# Reshaping a minibinder for ATP synthase subunit delta

The target is ATP synthase subunit delta from Myxococcia, possibly a single domain of it.

Target sequence: MKSASVRVARRYARAVAQLCEAGNDGALVRATLDAVVAAMQGVPDALPYLANPTVPIADRRQVVTSVLDACNAQGTARNLVLLLLDKGRIAALPTVHREFNALLDLKTGRVEGSVAAAAALGEPALARLQALLGRMVGKQVLLTSSVDPDLIGGLVVRIGNTVYDASVANQLARLRQTLTAA

Starting minibinder, 72 residues: GDDERRRRLERRREALELIYQLLTAIAERPFRRAIKNADDDGDDSDDAFRELRRQLVRILRIFSRAVKAILR

Co-folded model of the target and the binder:
Amino acid sequence: MKSASVRVARRYARAVAQLCEAGNDGALVRATLDAVVAAMQGVPDALPYLANPTVPIADRRQVVTSVLDACNAQGTARNLVLLLLDKGRIAALPTVHREFNALLDLKTGRVEGSVAAAAALGEPALARLQALLGRMVGKQVLLTSSVDPDLIGGLVVRIGNTVYDASVANQLARLRQTLTAA
Amino acid sequence: GDDERRRRLERRREALELIYQLLTAIAERPFRRAIKNADDDGDDSDDAFRELRRQLVRILRIFSRAVKAILR
Repeated sequence: MKSASVRVARRYARAVAQLCEAGNDGALVRATLDAVVAAMQGVPDALPYLANPTVPIADRRQVVTSVLDACNAQGTARNLVLLLLDKGRIAALPTVHREFNALLDLKTGRVEGSVAAAAALGEPALARLQALLGRMVGKQVLLTSSVDPDLIGGLVVRIGNTVYDASVANQLARLRQTLTAA
Repeated sequence: GDDERRRRLERRREALELIYQLLTAIAERPFRRAIKNADDDGDDSDDAFRELRRQLVRILRIFSRAVKAILR
């Protein structure tokens, strides 16, 4: 029962995440669902009431729309909650929320790293490097920079346990240029 | 009959109590923030009170609309 319920919740979460890609509004949807779920879980009788089919749908819908209005819920977040109610799956809302947040964390996760260079990197160069690495790893990359005078014409970047050593590539390129120019 | 009317009133009361509890839970976070900012001397306290007042009026309007819809 629980694993089948989680599977259904994952389908809803994936559909919402796809809509958020098109709209670039995943952060807004997450914040809205955080508030709605927190309210409903903070009132222990709320989800059982909303999931109870013997309660008239008009009454359940009024409860849900009042919460959505108070949370200023609009668009995708509002539509998801109302869809779950109308399909008799409102009890799955907390699970859909958790699965959606997990999907967002995978896509918009941040990684920290460091870069060492022979001379101080300017703010524009650091920003360009962060953007390039972000495209390579599929996450937002935040770098702290340091100066290592022993580096000759290169960069060493560390992101987590992974080291990107551009100084080796630069040394090979310089050696090739030196041999060709001579 | 009278039993059906009593049951309808009981269901309506339950819905309104639940709405009240949910709206109170939603409003509690901005209220605590406004009190904390008022304790921290500064210009931010006036903006926090103005925002709290605006949110409370909005919550009361939502509750009033819910009462009208349920009692209809």

All structures and effects on binding described here are computed predictions, untested by experiment.

## The middle and end of helix 1

Is p.Arg29Tyr a favourable change for binding the target?

Result: Neutral, with neither benefit nor harm predicted. An aromatic ring replaces a positive charge late in the binder's first helix, but neither version can be placed reliably on the target, so there are no contacts to compare. The starting design remains the running best.

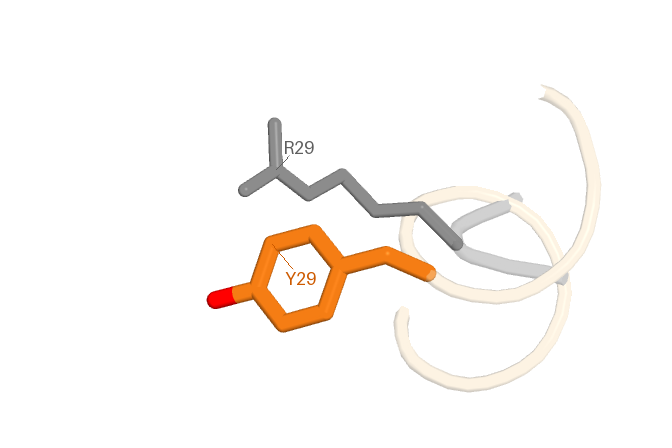
The p.Arg29Tyr site, with the old binder laid onto the new pose, the old side chain gray and the new one orange; target residues, blue in close-ups, are too distant to appear here. Throughout, dashed lines are the polar contacts of just the one model drawn; only those that persist from model to model count as bonds in the text.

Does the p.Leu22Ala variant bind better or worse than the running best?

Result: Worse; predicted binding drops. With no dependable binding position for either design, contacts cannot explain the loss. Alanine removes most of a hydrophobic side chain from the middle of helix 1, which may leave the binder less surface to bury. Leu22 stays.

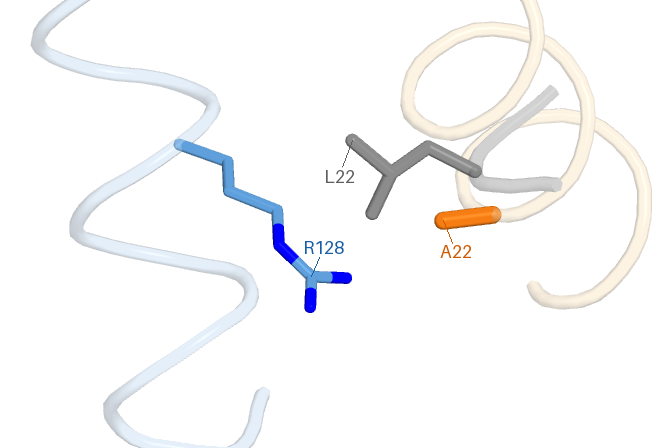
The p.Leu22Ala site and target Arg128, with the old binder laid onto the new pose.

Does p.Ala25Lys hurt binding to the target?

Result: No, it is predicted to help. The binder now takes up a defined position, with Lys25 of helix 1 lying against target Gly42. Glycine leaves its backbone exposed, and lysine's long hydrocarbon stem can plausibly cover that spot while its charged tip stays in water. This variant becomes the running best.

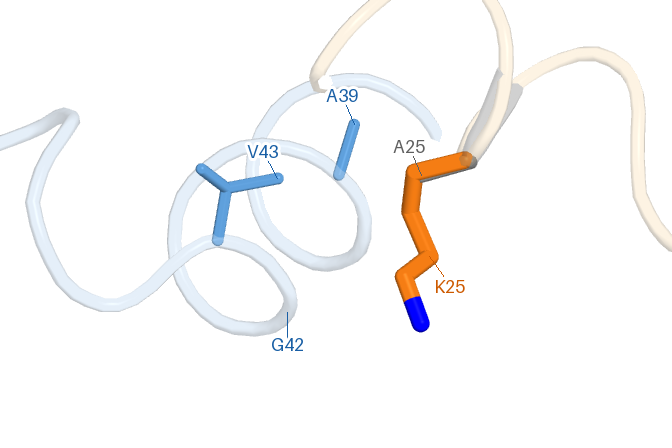
The p.Ala25Lys mutation beside target Ala39, Gly42 and Val43.

Should the p.Ile26Trp variant bind worse than the running best?

Result: Yes, it is expected to bind far worse. Binder Ile26 sits against a hydrophobic patch formed by target Ala39, Val67, Ala70 and Cys71. With tryptophan there, the binder no longer has a reliable placement, probably because the double ring is too large for the space between the helices. Ile26 is kept.

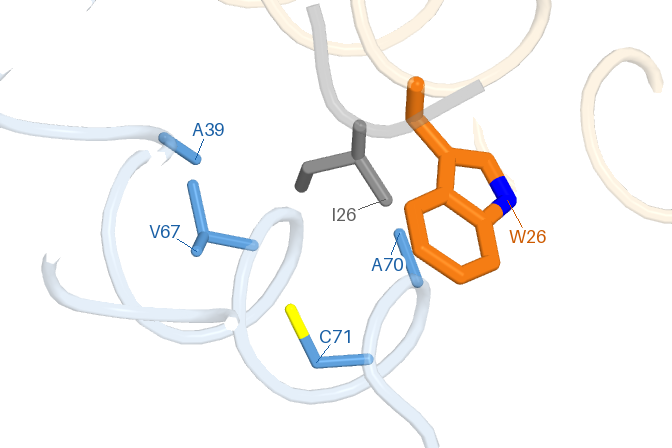
The p.Ile26Trp variant laid onto the earlier design's pose, with target Ala39, Val67, Ala70 and Cys71.

Would p.Gln21Arg be a favourable change for binding?

Result: Yes, and the predicted gain is large. On helix 1, binder Gln21 rests against target Val43. Arginine preserves that contact and adds a salt bridge to target Asp45, which neutral glutamine cannot form. That charge pair is the likely source of the gain, and Arg21 joins Lys25 in the running best.

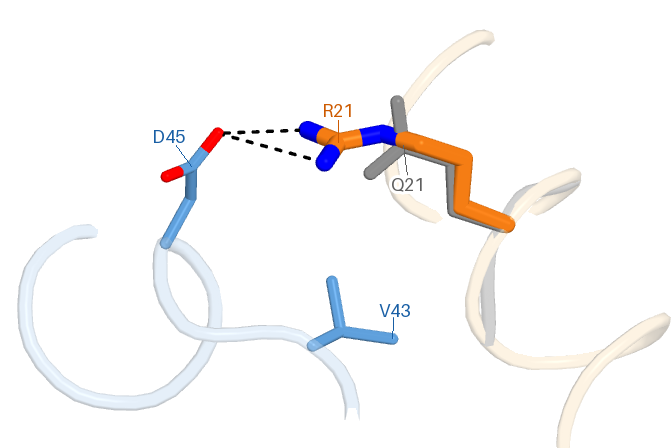
The p.Gln21Arg mutation with target Val43 and Asp45.

## Along the face of helix 1 and across to helix 2

Does p.Ala15Val + p.Ile26Val + p.Arg29Tyr + p.Pro30Phe bind better or worse than the running best?

Result: Better; modelled binding improves. Binder Val15 settles against target Asp59, where alanine only grazed the surface. Val26 holds on to target Ala70 and Cys71 but gives up Ala39 and Val67. Further along, two positions that had no steady contact reach the target: Tyr29 lies across its Asp34, Ala35 and Ala38, and Phe30 brushes its Ala35, Ala70 and Cys71.

Other binder residues adjust. Lys25 shifts from target Val43 to Ala39, Arg58 shifts from target Ala70 to Asn72, Ile59 gains target Ala70, and Ala66 eases away from target Gln62.

Aromatic rings suit the shallow surface that alanines offer, so a longer interface may explain the gain. Still, no single mutation can take the credit, and p.Arg29Tyr alone was neutral in the starting design. All four are carried forward.

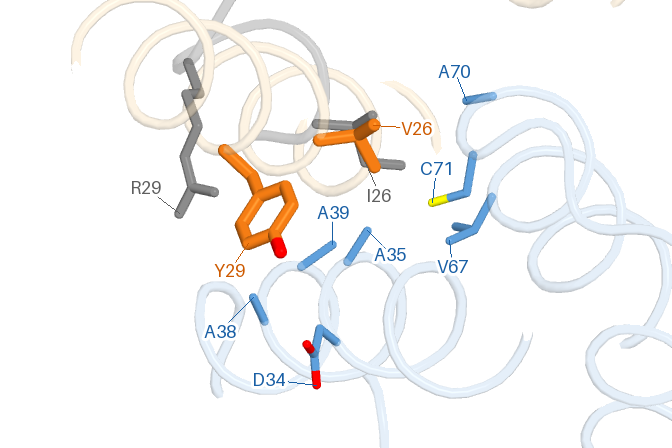
The p.Ile26Val + p.Arg29Tyr mutations with target Asp34, Ala35, Ala38, Ala39, Val67, Ala70 and Cys71.

Would p.Lys25Leu hurt binding?

Result: Yes, predicted binding suffers. Leucine meets target Ala39 and Gly42 as lysine does, and even adds Val43. On helix 2, however, binder Arg58 loses target Asn72 and binder Ile59 loses target Ala70. The branched side chain may shift how the binder sits, so that a local gain costs contact elsewhere. Lys25 stays.

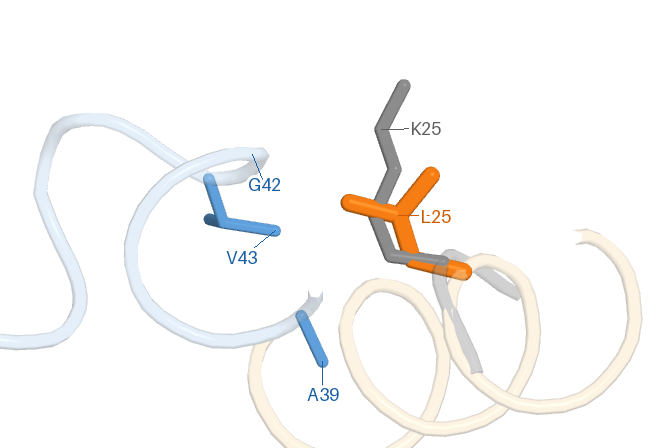
The p.Lys25Leu mutation against target Ala39, Gly42 and Val43.

Should we expect p.Arg11Lys + p.Leu23Glu + p.Lys25Tyr + p.Arg33Phe to bind worse than the running best?

Result: Yes, far worse in the prediction. The variant has no trustworthy binding position. In the running best, binder Leu23 skims target Ser66, Val67 and Ala70, so glutamate would bring a charge to a largely nonpolar surface. Tyrosine at 25 may also crowd target Ala39 and Gly42. Binder Arg11 only grazes target Asp59 and binder Arg33 has no steady partner, making those mutations less likely causes, though the effects cannot be separated. None is kept.

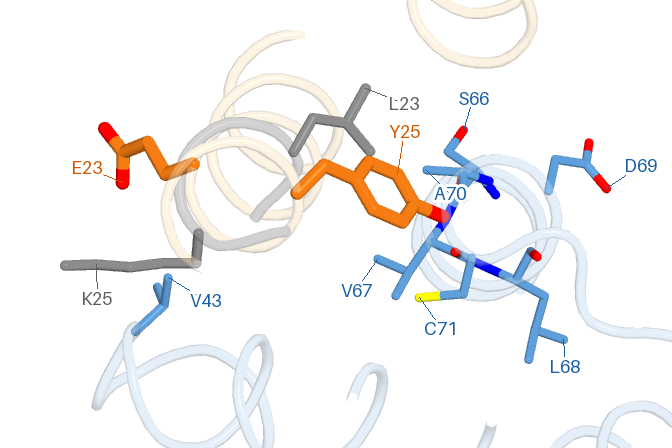
The p.Leu23Glu + p.Lys25Tyr mutations laid onto the earlier design's pose, with target Val43 and Ser66 through Cys71.

Is p.Val15Leu + p.Leu18Ile + p.Phe30Trp + p.Arg58Leu a favourable combination?

Result: No, it is predicted to be strongly unfavourable. Binder Leu18 nestles among target Ala46, Tyr49 and Val63, and isoleucine trades the Ala46 contact for charged Asp45. On helix 2, binder Arg58 hydrogen-bonds to the backbone of target Ala70 and leans on Asn72, whereas leucine only brushes target Asp69 and Ala70. Binder Ile19 also loses target Ser66.

There are gains too. Trp30 makes its own hydrogen bond to the target's Ala70 backbone and meets Cys71, and binder Glu14 reaches target Tyr49, while Leu15 retains target Asp59. A poorer fit at 18 and 58 may outweigh these, but neither is tested alone. The running best is unchanged.

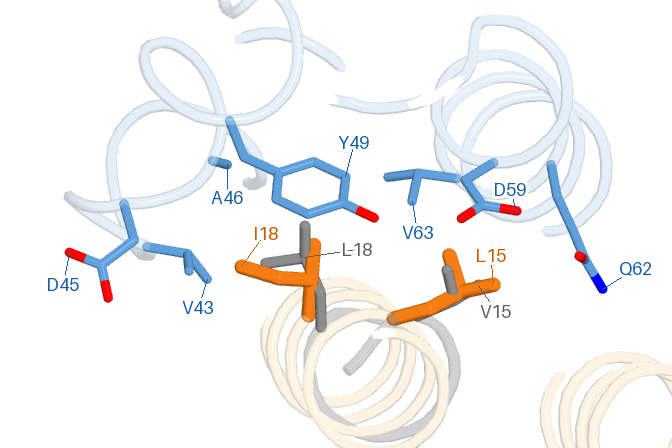
The p.Val15Leu + p.Leu18Ile mutations with target residues including Asp45, Ala46, Tyr49, Asp59 and Val63.

Is binding better or worse with p.Val15Ser?

Result: Worse; computed binding falls. Binder Val15 sits against target Asp59, while serine loses that contact and only skims target Tyr49 and Val63. A hydroxyl might seem a natural partner for aspartate, but valine's nonpolar bulk appears to fill this spot better. Val15 stays.

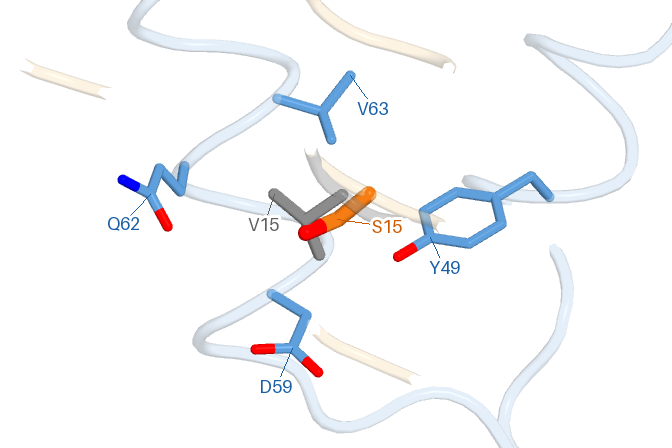
The p.Val15Ser mutation with target Tyr49, Asp59, Gln62 and Val63.

## Helix 2 and the margins of the interface

Does p.Ile62Thr harm binding to the target?

Result: No, it helps in the model. Threonine on helix 2 touches the same target residues as isoleucine: Ser66, Asp69 and Ala70. Binder Phe30 now rests on target Ala35, and binder Arg58 exchanges its hydrogen bond to the target's Ala70 backbone for simple packing. A smaller, more polar side chain may be a better neighbour for serine and aspartate, although no new hydrogen bond appears. Thr62 enters the running best.

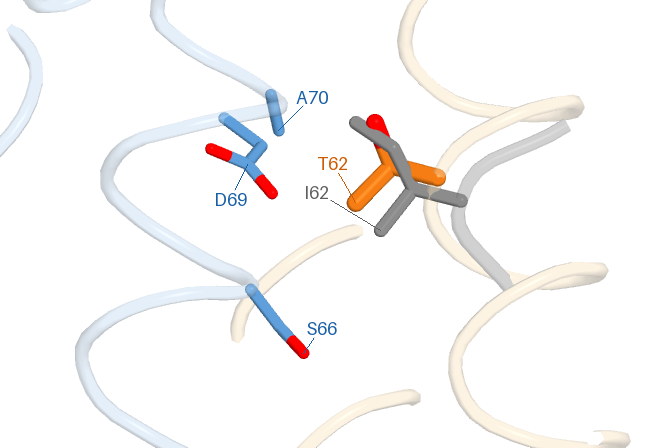
The p.Ile62Thr mutation beside target Ser66, Asp69 and Ala70.

Should p.Glu14Arg bind worse than the running best?

Result: No, it is expected to bind about the same. Neither side chain at this helix 1 position makes lasting contact with the target, which is probably why even reversing the charge matters little. Glu14 is retained.

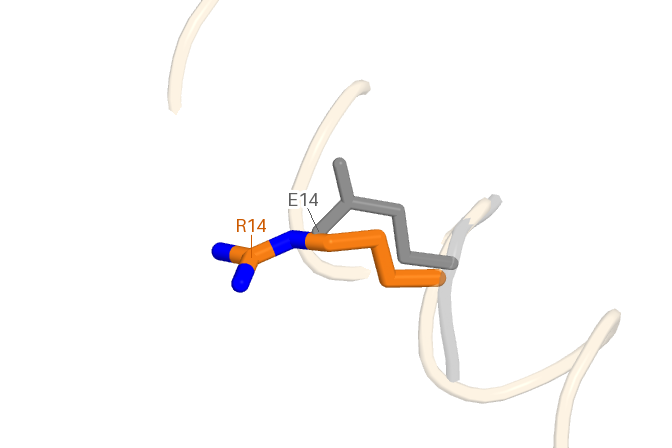
The p.Glu14Arg site, with no target residue near enough to draw.

Is p.Arg8Asp + p.Asp43Gly + p.Ala69Ile + p.Arg72Pro favourable for binding?

Result: Yes, the prediction is favourable. The contacts do not explain why. Binder positions 8 in helix 1, 43 in the connecting loop and 72 at the chain's end have no steady target partner before or after. Ile69 on helix 2 only grazes target Gln62, as alanine did. An effect on the binder's own fold is possible, and all four mutations pass into the running best.

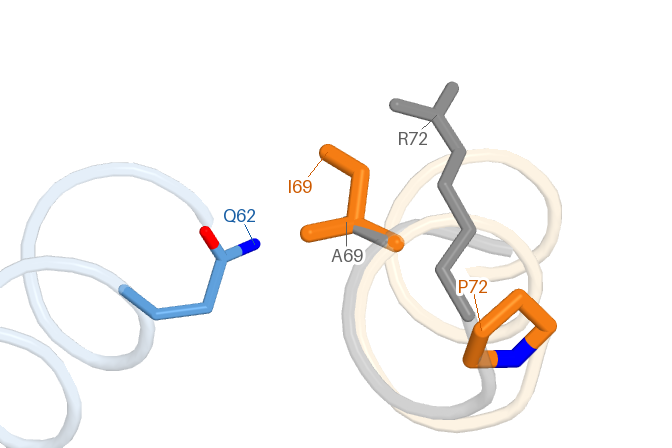
The p.Ala69Ile + p.Arg72Pro mutations with target Gln62.

Does the p.Val57Ala variant bind better or worse?

Result: Neither; predicted binding is about the same. Binder position 57 lies on helix 2 and does not engage the target consistently with either side chain, so trimming it seems to cost the interface nothing. Val57 stays.

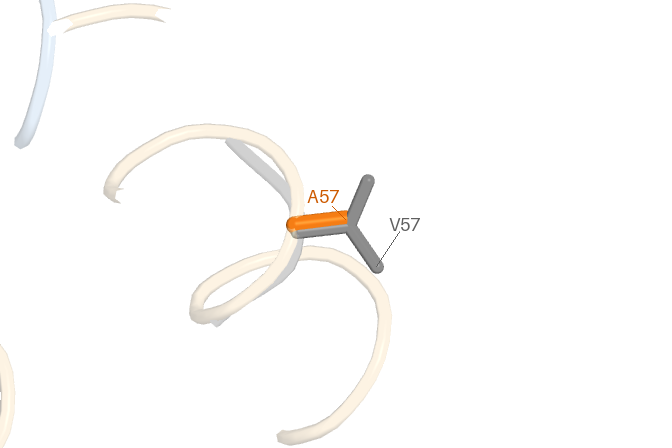
The p.Val57Ala site, with no target residue close enough to appear.

## Where the helices face the target

Does binding suffer with p.Ala66Leu?

Result: Yes, the predicted loss is large. Binder Ala66 lightly touches target Gln62 and Ser66. Leucine makes fuller contact with both, but binder Thr62 loses target Ala70. The larger side chain may act as a wedge, holding helix 2 away from the target. Ala66 is kept.

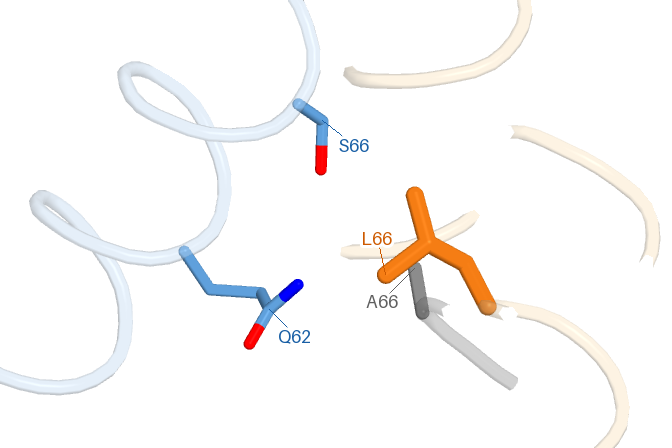
The p.Ala66Leu mutation with target Gln62 and Ser66.

Should p.Val15Ser + p.Leu22Phe + p.Val26Lys + p.Tyr29Phe bind worse than the running best?

Result: Yes, it is predicted to bind far worse. The binder can no longer be placed with confidence. Its Leu22 fits among target Met40, Val43, Ala46 and Val67, where phenylalanine may be too bulky. Lysine at 26 would bring a charge to target Ala70 and Cys71, and phenylalanine at 29 removes the hydroxyl from the ring that covers target Asp34, Ala35 and Ala38. Serine at 15 was already unfavourable alone, but the share of the other mutations is unknown. None is carried forward.

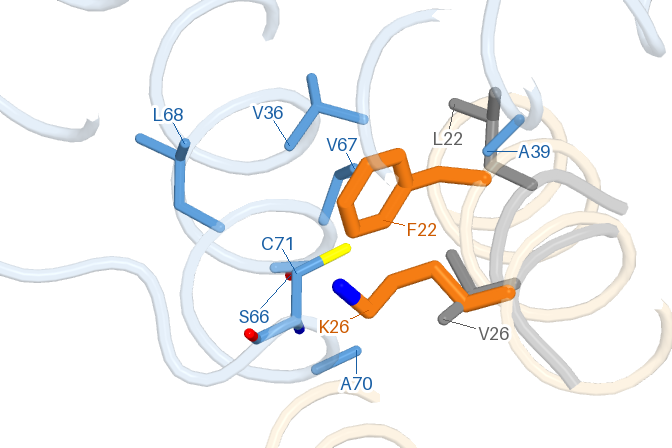
The p.Leu22Phe + p.Val26Lys mutations laid onto the earlier design's pose, with target residues including Val36, Ala39, Val67, Ala70 and Cys71.

## The whole interface

The best design overall carries p.Arg8Asp + p.Ala15Val + p.Gln21Arg + p.Ala25Lys + p.Ile26Val + p.Arg29Tyr + p.Pro30Phe + p.Asp43Gly + p.Ile62Thr + p.Ala69Ile + p.Arg72Pro. It is predicted to bind far better than the starting design, and its interface is modelled with confidence.

Final sequence: GDDERRRDLERRREVLELIYRLLTKVAEYFFRRAIKNADDDGGDSDDAFRELRRQLVRILRTFSRAVKIILP

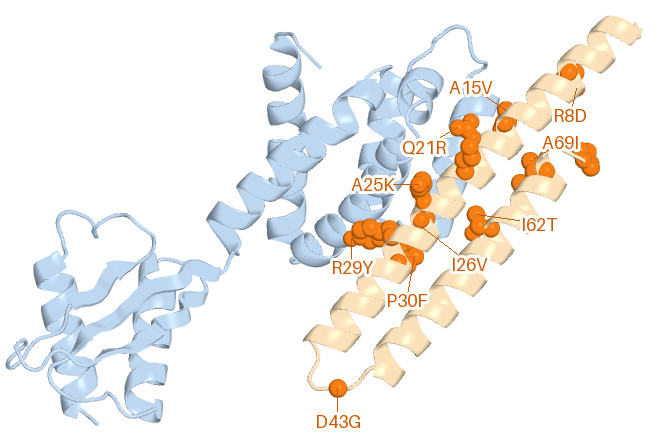
The final complex, with the target pale blue, the binder pale orange and the side chains that differ from the start as orange spheres.

For this target, the predictions favour a strip of medium-sized hydrophobic side chains on binder helix 1. Leu18 meets target Ala46, Tyr49 and Val63; Ile19 meets target Gln62, Val63 and Ser66; Leu22 meets target Met40, Val43, Ala46 and Val67; and Val26 meets target Ala70 and Cys71. Val15 closes one end against target Asp59, while aromatic Tyr29 and Phe30 cover the other around target Ala35.

Beside that strip, they favour long, positively charged residues: Arg21 to pair with target Asp45, the largest predicted gain from a single mutation, and Lys25 to lie over target Ala39 and Gly42.

On helix 2, they favour small side chains facing target Ser66, namely threonine at 62 and alanine at 66. Larger binder residues flank these, with Arg58 on target Asn72, Ile59 on target Ala70, Ile70 on target Gln62, and Arg65 in a salt bridge with target Asp69.

The predictions argue against alanine at binder position 22, serine at 15, leucine at 25, and especially tryptophan at 26 or leucine at 66. Charges at 23 and 26 also look risky, though that evidence comes only from combined mutations. Extra contact at one position appears worthwhile only if both helices stay seated on the target.